# Nanobody edits against a cyanobacterial DUF5678 protein

Target, a DUF5678 domain-containing protein from Cyanophyceae: MSMSEISVEELAGILEKDNQWLADHYDDLIQKYPGKTVAIENGEVVAVGNDYGDVYRPFLKEKRLVMPLVVEVPHPDDRHDGVLLSFR

Starting nanobody: QVQLVESGGGLVQAGGSLRLSCAASGSISILNIMGWYRQAPGKQRELVAAINWQGLTAYADSVKGRFTISRDNAKNTVYLQMNSLKPGDTAVYYCNLLENGALGYVHYWGQGTQVTVSS

Predicted structure:
């Protein structure tokens, strides 16, 4: 049994759950991690770095079907009334 | 962006085989998951098989042992070998590419290819 063996139902659930969590918590991420790149898994921030490469690199060595959801968090000055890229 | 082109569908008798292909083009992250979904008339679209860039796979229980997903990373092409086909496998099969987008996981879809399995 491989460590990364999951059903297609579990895969779909992971994708939907993490997308929904991101949507629900994006403003909180902007407050906590402005200008950073974060990896999200199972409702938690599991890595923080300065860019995608910093955050993805450790996970490239893992054998897993689904990588954590990696997001570039904007600075607050790039934010506008719930639209993420509307500031100066 | 990403375009997906499926091929290989058709009409086949029960017990027969088909091989679906899907070529992806455009701006594609190498850290993607490719897969096949299917949708039969009156049913919801369902994930059939997926394969990531490392070659790790997942299958729906209904196709395990009969279908094999594989990929050629140099060509950004995914294949679905479908053996021991049953009438219940009749559906439009959609190629899918999943990658990390700016606001979460993003799916790209092909136009679909019809597979019809006659008894």
């Amino acid at each position: 049994m491989s460590m990364s063996e999951i059903s297609v139902e579990e895969l779909a659930g992971i994708l939907e759950k993490d997308n929904q969590w991101l949507a629900d918590h994006y403003d909180d991420l902007i407050q906590k991690y402005p200008g950073k790149t974060v990896a999200i898994e199972n409702g938690e921030v599991v890595a923080v770095g300065n860019d995608y490469g910093d955050v993805y690199r450790p996970f490239l060595k893992e054998k897993r079907l689904v990588m954590p959801l990696v997001v570039e968090v904007p600075h607050p000055d790039d934010r506008h009334d719930g639209v993420l890229l509307s500031f100066r | 962006q990403v375009q997906l082109v499926e091929s290989g569908g058709g009409l086949v008798q029960a017990g027969g085989s088909l091989r679906l292909s899907c070529a992806a083009s455009g701006s594609i992250s190498i850290l993607n998951i490719m897969g096949w979904y299917r949708q039969a008339p009156g049913k919801q679209r369902e994930l059939v098989a997926a394969i990531n860039w490392q070659g790790l796979t997942a299958y729906a229980d209904s196709v395990k042992g009969r279908f094999t997903i594989s990929r050629d990373n140099a060509k950004n092409t995914v294949y679905l070998q479908m053996n021991s086909l049953k009438p219940g496998d009749t559906a439009v099969y959609y190629c899918n590419l999943l990658e990390n987008g700016a606001l979460g996981y993003v799916h790209y879809w092909g136009q679909g290819t019809q597979v019809t399995v006659s008894s």

The target's site combined a helical face (Val8, Leu11, Leu15, Asp18, Asn19, Tyr26), further helical residues (Tyr52, Tyr56, Leu60), and a loop from Glu62 to Pro68 leading into a strand at Leu69 and Val70. Numbering is sequential along each chain, without an antibody scheme.

All structures were predicted and all outcomes inferred from them; nothing was measured. Each trial edited the parent, the best binder up to that point.

## Trial 1: Asp52

Aspartate in place of Asn52, in CDR2, was predicted to be strongly unfavorable. It still packed on target Leu65 but lost the hydrogen bonds to the Arg64 and Leu65 backbone, probably because a carboxylate cannot donate as an amide does.

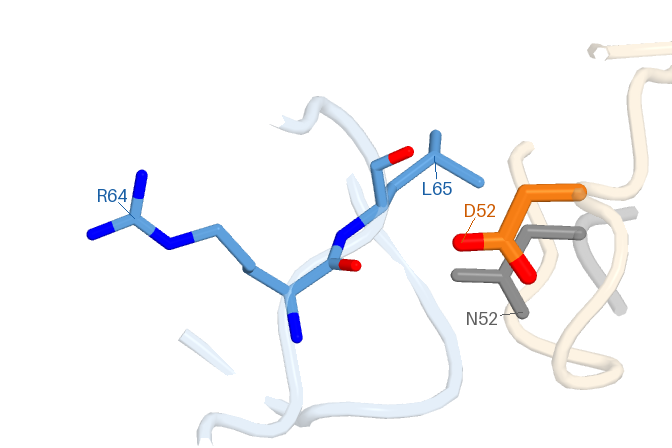
Aspartate (orange) in place of Asn52 (gray), with target Arg64 and Leu65 (blue). Only one of the repeated predictions is pictured each time, with dashes for its possible hydrogen bonds; the discussion ignores those that don't recur across predictions.

## Trial 2: Asp52, His105

Aspartate in place of Asn52, with histidine in place of Tyr105 in CDR3, greatly weakened predicted binding. No reliable pose emerged. Tyrosine had packed on target Leu15, Asn19 and Leu69, and losing it may have compounded the aspartate's cost.

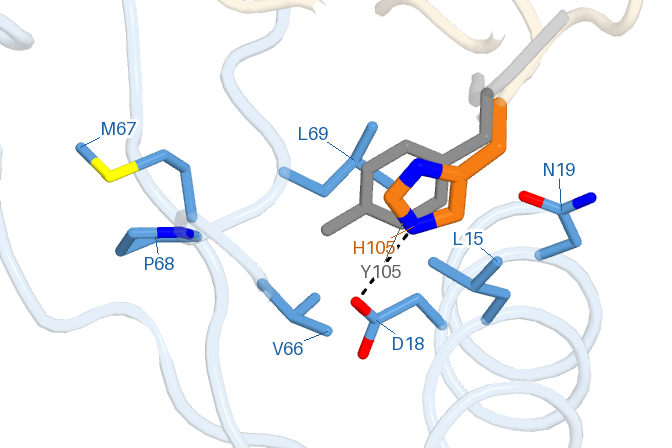
Histidine in place of Tyr105, with target Leu15, Asn19 and Leu69.

## Trial 3: Ile56, Phe59, Leu101

Carrying isoleucine in place of Leu56, phenylalanine in place of Tyr59 and leucine in place of Gly101, the binder formed a weaker predicted interaction than the parent. Isoleucine kept the packing on target Lys63, Arg64 and Leu65, while the other two positions remained peripheral. CDR3 even gained contacts, leaving the decline unexplained.

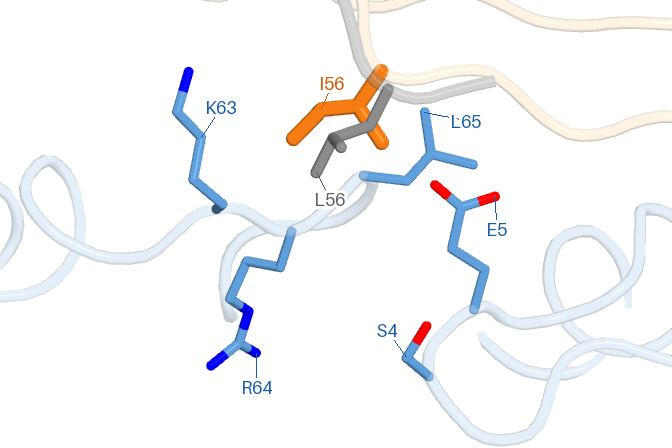
Isoleucine in place of Leu56, with target Lys63, Arg64 and Leu65.

## Trial 4: Lys100, Val105

Modelling suggested that lysine in place of Asn100 and valine in place of Tyr105 severely hindered recognition. The binder could not be placed confidently. Both original CDR3 residues had hydrogen-bonded to the target's backbone between Met67 and Val70, so two likely anchors went at once.

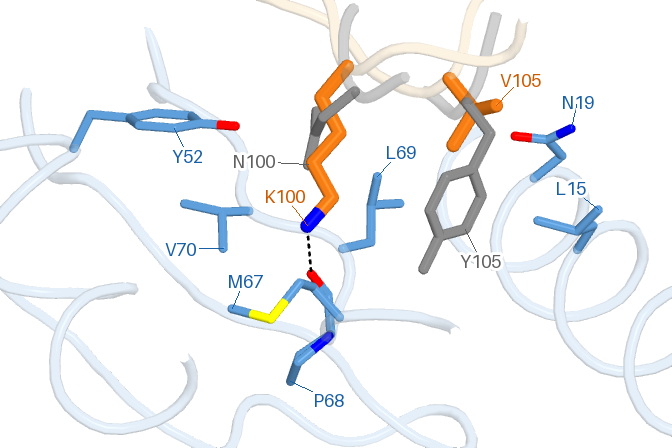
Lysine in place of Asn100 and valine in place of Tyr105, with target Met67, Leu69 and Val70.

## Trial 5: Ser52, Ser103, Arg105

The variant with serine in place of both Asn52 and Leu103, and arginine in place of Tyr105, lost on predicted affinity. Arginine made a salt bridge with target Asp18. However, Ser52 lacked asparagine's backbone hydrogen bonds, perhaps being too short, and Ser103 gave up the packing on target Tyr26.

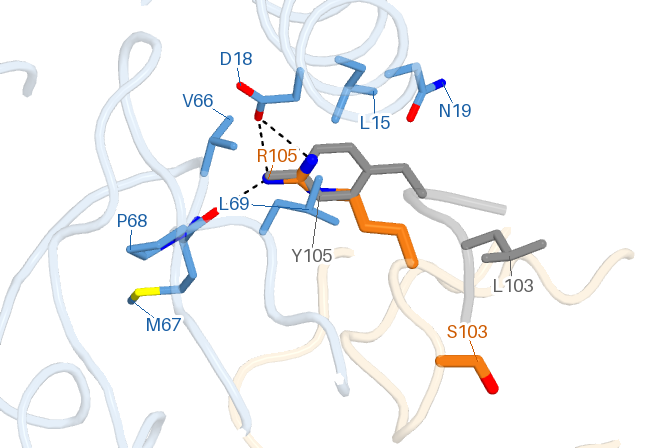
Serine in place of Leu103 and arginine in place of Tyr105, with target Leu15, Asp18 and Leu69.

## Trial 6: Asn31

With asparagine in place of Leu31, in CDR1, the binder was expected to grip more tightly, and it became the parent. Asparagine kept the packing on target Tyr56 and Leu60 and added a hydrogen bond to Tyr56, whose hydroxyl plausibly suited a polar neighbor. Binder Gln54 also gained a bond to the target's Arg64 backbone.

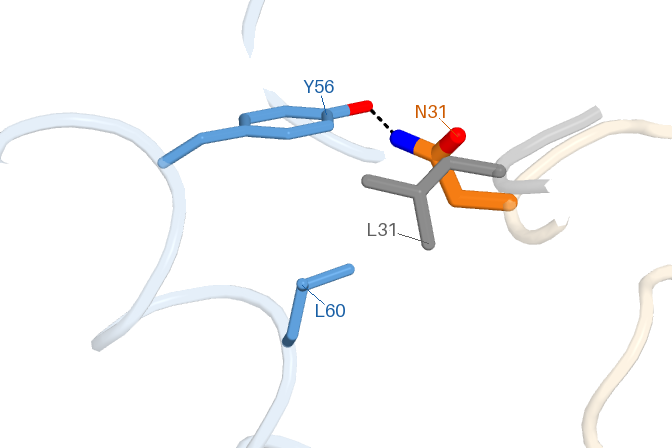
Asparagine in place of Leu31, with target Tyr56 and Leu60.

## Trial 7: Pro100

Proline in place of Asn100 was computed to be unfavorable. Asparagine had packed on target Tyr52 and Val70 and bonded to the Val70 backbone; proline, which has no donor, only grazed them. Binder Tyr105 also lost its bond to the target's Leu69 backbone, suggesting that CDR3 sat less well in this parent.

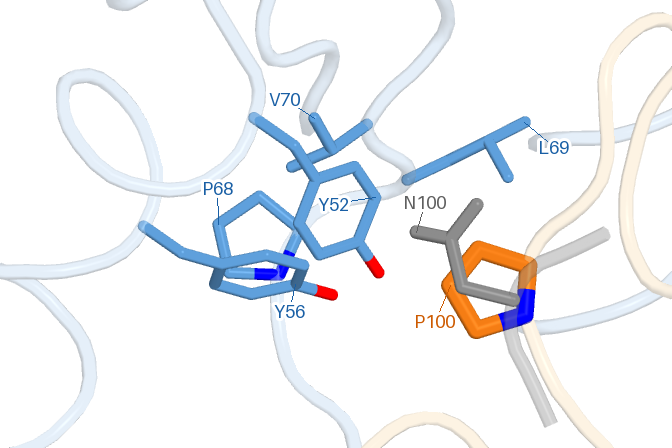
Proline in place of Asn100, with target Tyr52, Leu69 and Val70.

## Trial 8: Leu50, Met56, Lys59

Leucine in place of Ala50, methionine in place of Leu56 and lysine in place of Tyr59, all in CDR2, weakened predicted binding. Leu50 reached target Leu11, but binder Leu47 lost that contact. Met56 missed target Ser4, Lys59 stayed marginal, and binder Gln54 lost target Glu62 and Lys63. No single edit could be blamed.

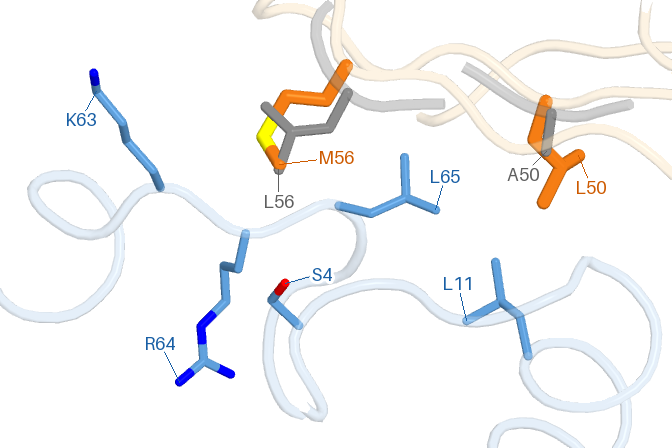
Leucine in place of Ala50 and methionine in place of Leu56, with target Ser4, Leu11 and Leu65.

## Trial 9: Phe53, Glu57, Trp100

Carrying phenylalanine in place of Trp53, glutamate in place of Thr57 and tryptophan in place of Asn100, the binder had a far weaker predicted interaction. No trustworthy pose remained. Shrinking the ring that had covered target Leu60 and Met67, or crowding target Val70, could have contributed.

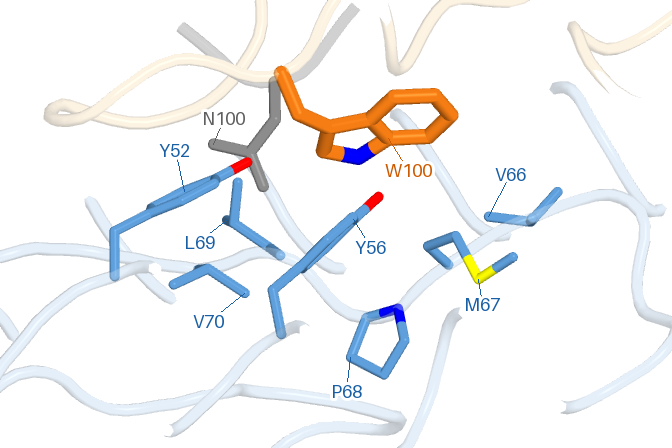
Tryptophan in place of Asn100, with target Tyr52, Leu69 and Val70.

## Trial 10: Arg50

Modelling suggested that arginine in place of Ala50 severely hindered recognition. Alanine had brushed target Leu11, whereas arginine found no stable partner. As with Leu50, binder Leu47 lost Leu11 and Gln54 lost part of its hold on the target loop. Bulk probably fitted poorly here, and charge would ill suit a leucine patch.

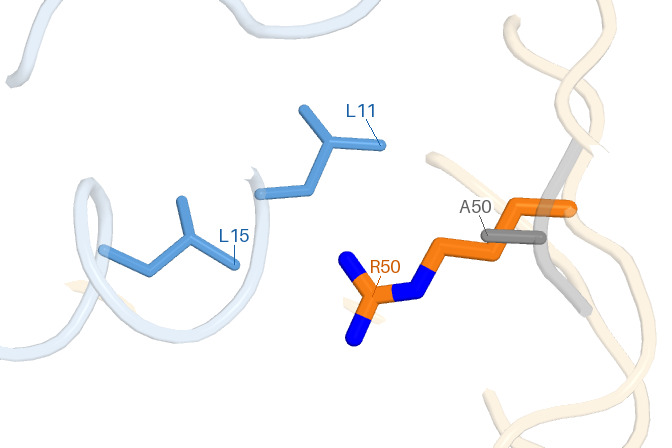
Arginine in place of Ala50, with target Leu11 and Leu15.

## Trial 11: Ile54, Thr56

The variant with isoleucine in place of Gln54 and threonine in place of Leu56 lost heavily on predicted affinity. Isoleucine's side chain could not reproduce glutamine's hydrogen bonds to the target's Glu62 and Arg64 backbone, and the shorter threonine dropped target Ser4 and Lys63. Both probably loosened CDR2's hold on the loop.

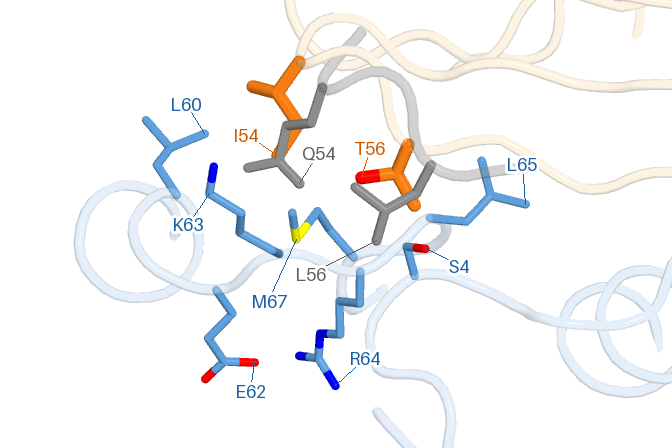
Isoleucine in place of Gln54 and threonine in place of Leu56, with target Glu62, Lys63 and Arg64.

## Trial 12: Met53, Ser56, Met100

With methionine in place of both Trp53 and Asn100, and serine in place of Leu56, the binder was expected to grip much more loosely. It docked differently: Met53 met target Leu69, Ser56 met Ile6, and Met100 lay against Leu15, Glu16 and Asn19. The replaced residues had apparently helped to set its orientation.

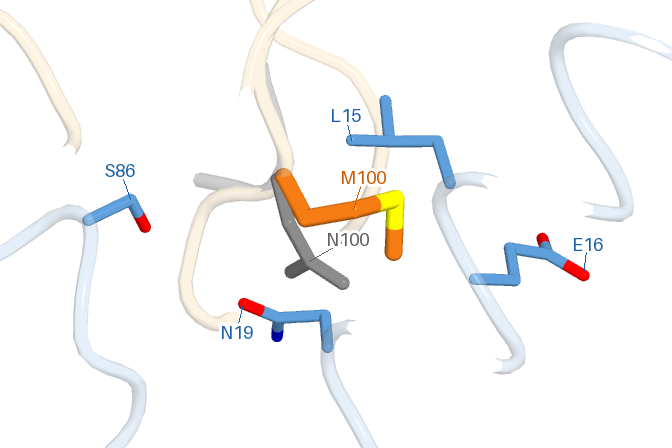
Methionine in place of Asn100, with target Leu15, Glu16 and Asn19 and the old binder laid onto the new pose.

## Trial 13: Gln99, Pro100, Trp105

Glutamine in place of Glu99, proline in place of Asn100 and tryptophan in place of Tyr105 were together predicted to be favorable, and all three were carried forward.

Gln99, like glutamate, had no lasting contact, and Pro100 packed on target Leu69. Tryptophan gave up tyrosine's bonds to the target's Met67 and Leu69 backbone, but extended the packing to Asp18 and Val66 and hydrogen-bonded to Asp18. Since proline alone had fared worse, the gain probably depended on its companions, with the broad indole a plausible but unisolated cause.

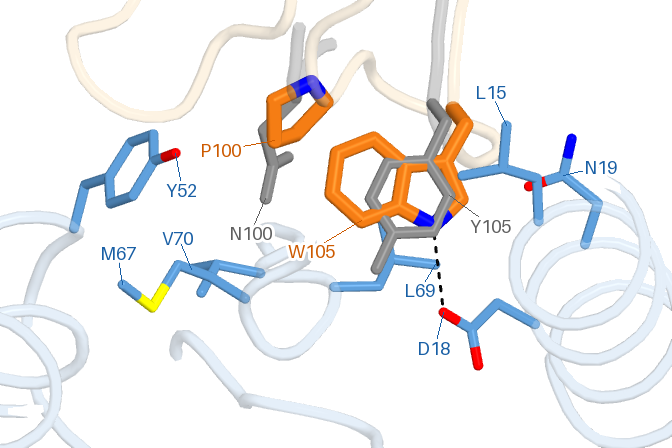
Proline in place of Asn100 and tryptophan in place of Tyr105, with target Leu15, Asp18, Asn19 and Leu69.

## Trial 14: Phe98

Phenylalanine in place of Leu98, in CDR3, left predicted binding about as it was, and was not kept. The ring added target Leu11 to the existing Leu15 contact, while a salt bridge between binder Lys64 and target Glu5 disappeared. Extra hydrophobic bulk seemed merely tolerated.

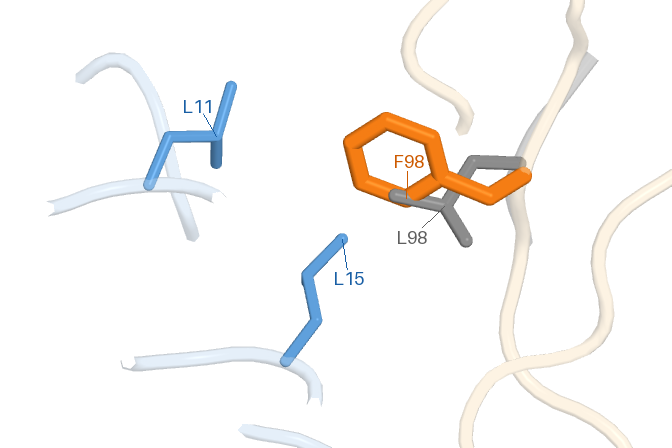
Phenylalanine in place of Leu98, with target Leu11 and Leu15.

## Trial 15: Ile29, Val98

Carrying isoleucine in place of Ser29 and valine in place of Leu98, the binder formed a stronger predicted interaction and became the parent. In CDR1, where serine had made no steady contact, isoleucine packed on target Tyr52, as binder Pro100 now also did. Valine kept target Leu15. Covering the tyrosine ring may have helped, though neither edit was tried alone.

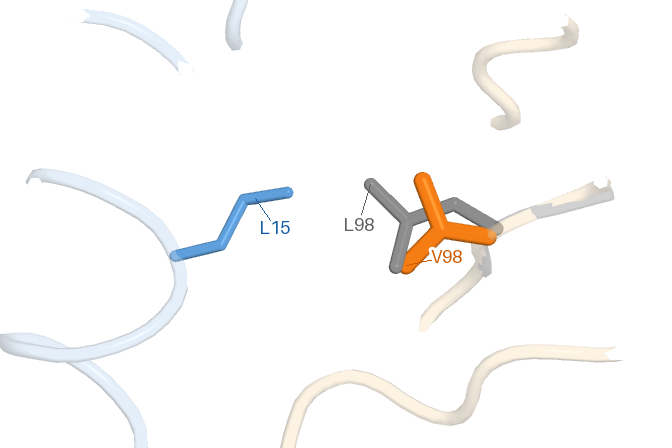
Valine in place of Leu98, with target Leu15.

## Trial 16: Val29, Thr100

Modelling suggested that valine in place of Ile29 and threonine in place of Pro100 hardly affected recognition, so the parent stayed. Valine lost target Tyr52. Threonine packed on that ring, dropped target Tyr56 and restored a hydrogen bond to the Val70 backbone, so gains and losses may have cancelled.

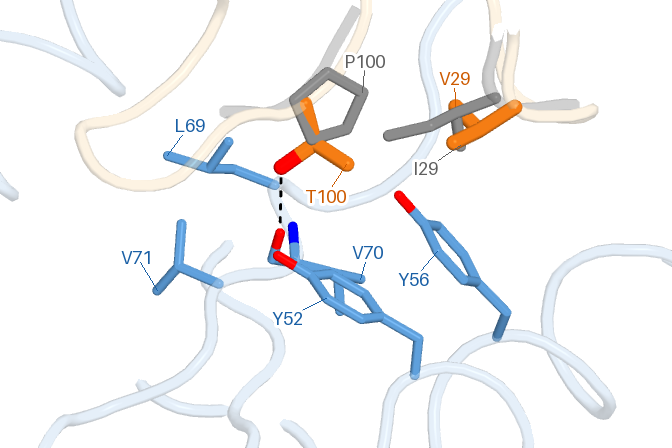
Valine in place of Ile29 and threonine in place of Pro100, with target Tyr52, Tyr56 and Val70.

## Trial 17: Asn104

The variant with asparagine in place of Gly104 lost on predicted affinity. Both residues only skimmed target Asn19, Leu22, Leu69 and Val71, but binder Pro100 came off target Tyr52. Glycine may have allowed a CDR3 shape that a side chain disturbed.

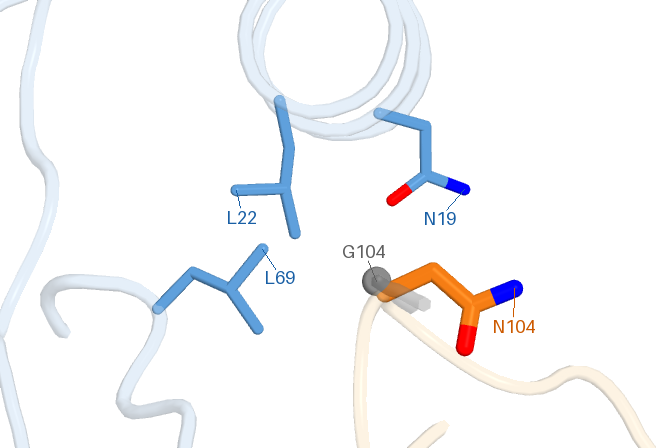
Asparagine in place of Gly104, with target Asn19, Leu22 and Leu69.

## Trial 18: Leu31, Asn100, Arg105

With leucine in place of Asn31, asparagine in place of Pro100 and arginine in place of Trp105, the binder was expected to grip more loosely. Leucine forfeited the hydrogen bond to target Tyr56, and asparagine traded packing on target Tyr52 and Tyr56 for the Val70 backbone bond. Arginine again formed a salt bridge with target Asp18, but packed less broadly than tryptophan.

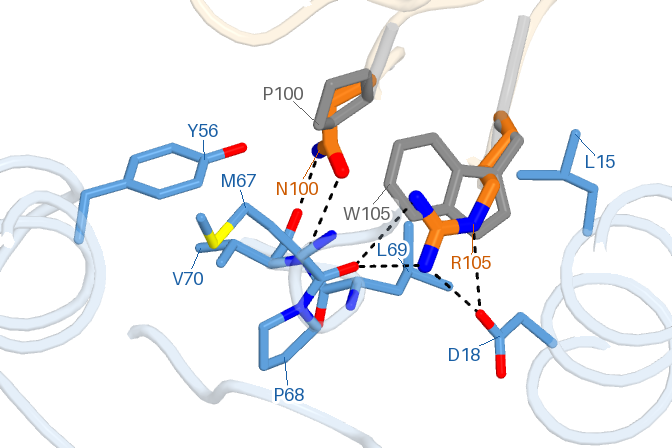
Asparagine in place of Pro100 and arginine in place of Trp105, with target Asp18, Tyr56 and Val70.

## The final design

The best design came from trial 15 and carried Ile29, Asn31, Val98, Gln99, Pro100 and Trp105. Its interface was modelled confidently, and its predicted binding was far better than the starting nanobody's.

Final sequence: QVQLVESGGGLVQAGGSLRLSCAASGSIIINNIMGWYRQAPGKQRELVAAINWQGLTAYADSVKGRFTISRDNAKNTVYLQMNSLKPGDTAVYYCNLVQPGALGWVHYWGQGTQVTVSS

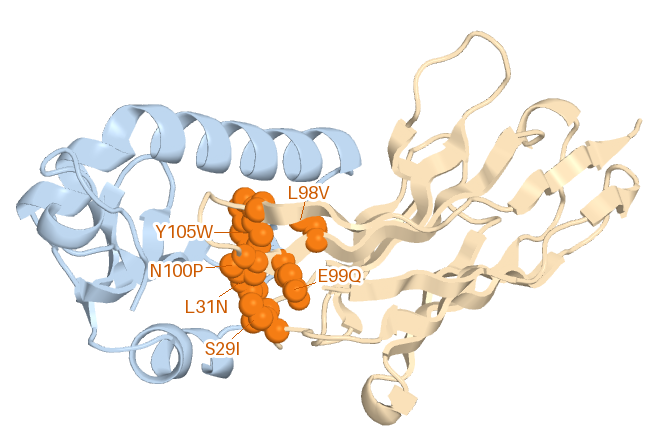
The final complex, with the target pale blue, the binder pale orange and side chains that differ from the start as orange spheres.

## What the target wanted

The predictions favored amides at binder positions 52 and 54, bonding to the target loop's backbone, flanked by Trp53 on target Leu60 and Leu56 on the loop itself. Around target Tyr52 and Tyr56, they favored a polar Asn31 and compact packing from Ile29 and Pro100, although proline was disfavored alone and threonine was comparable when paired with Val29.

On the helical face, they favored a large aromatic at binder position 105, with tryptophan spanning target Leu15, Asp18, Asn19 and Leu69. Hydrophobic residues at binder positions 47, 98 and 103 covered target Val8 and Leu11, Leu15, and Tyr26, respectively.

The clearest edits to avoid were aspartate in place of Asn52, arginine in place of Ala50 and asparagine in place of Gly104. Long or bulky residues at 100, replacements at 53, 54 or 56, and histidine, valine or arginine at 105 were also disfavored, but only ever in combination with other edits.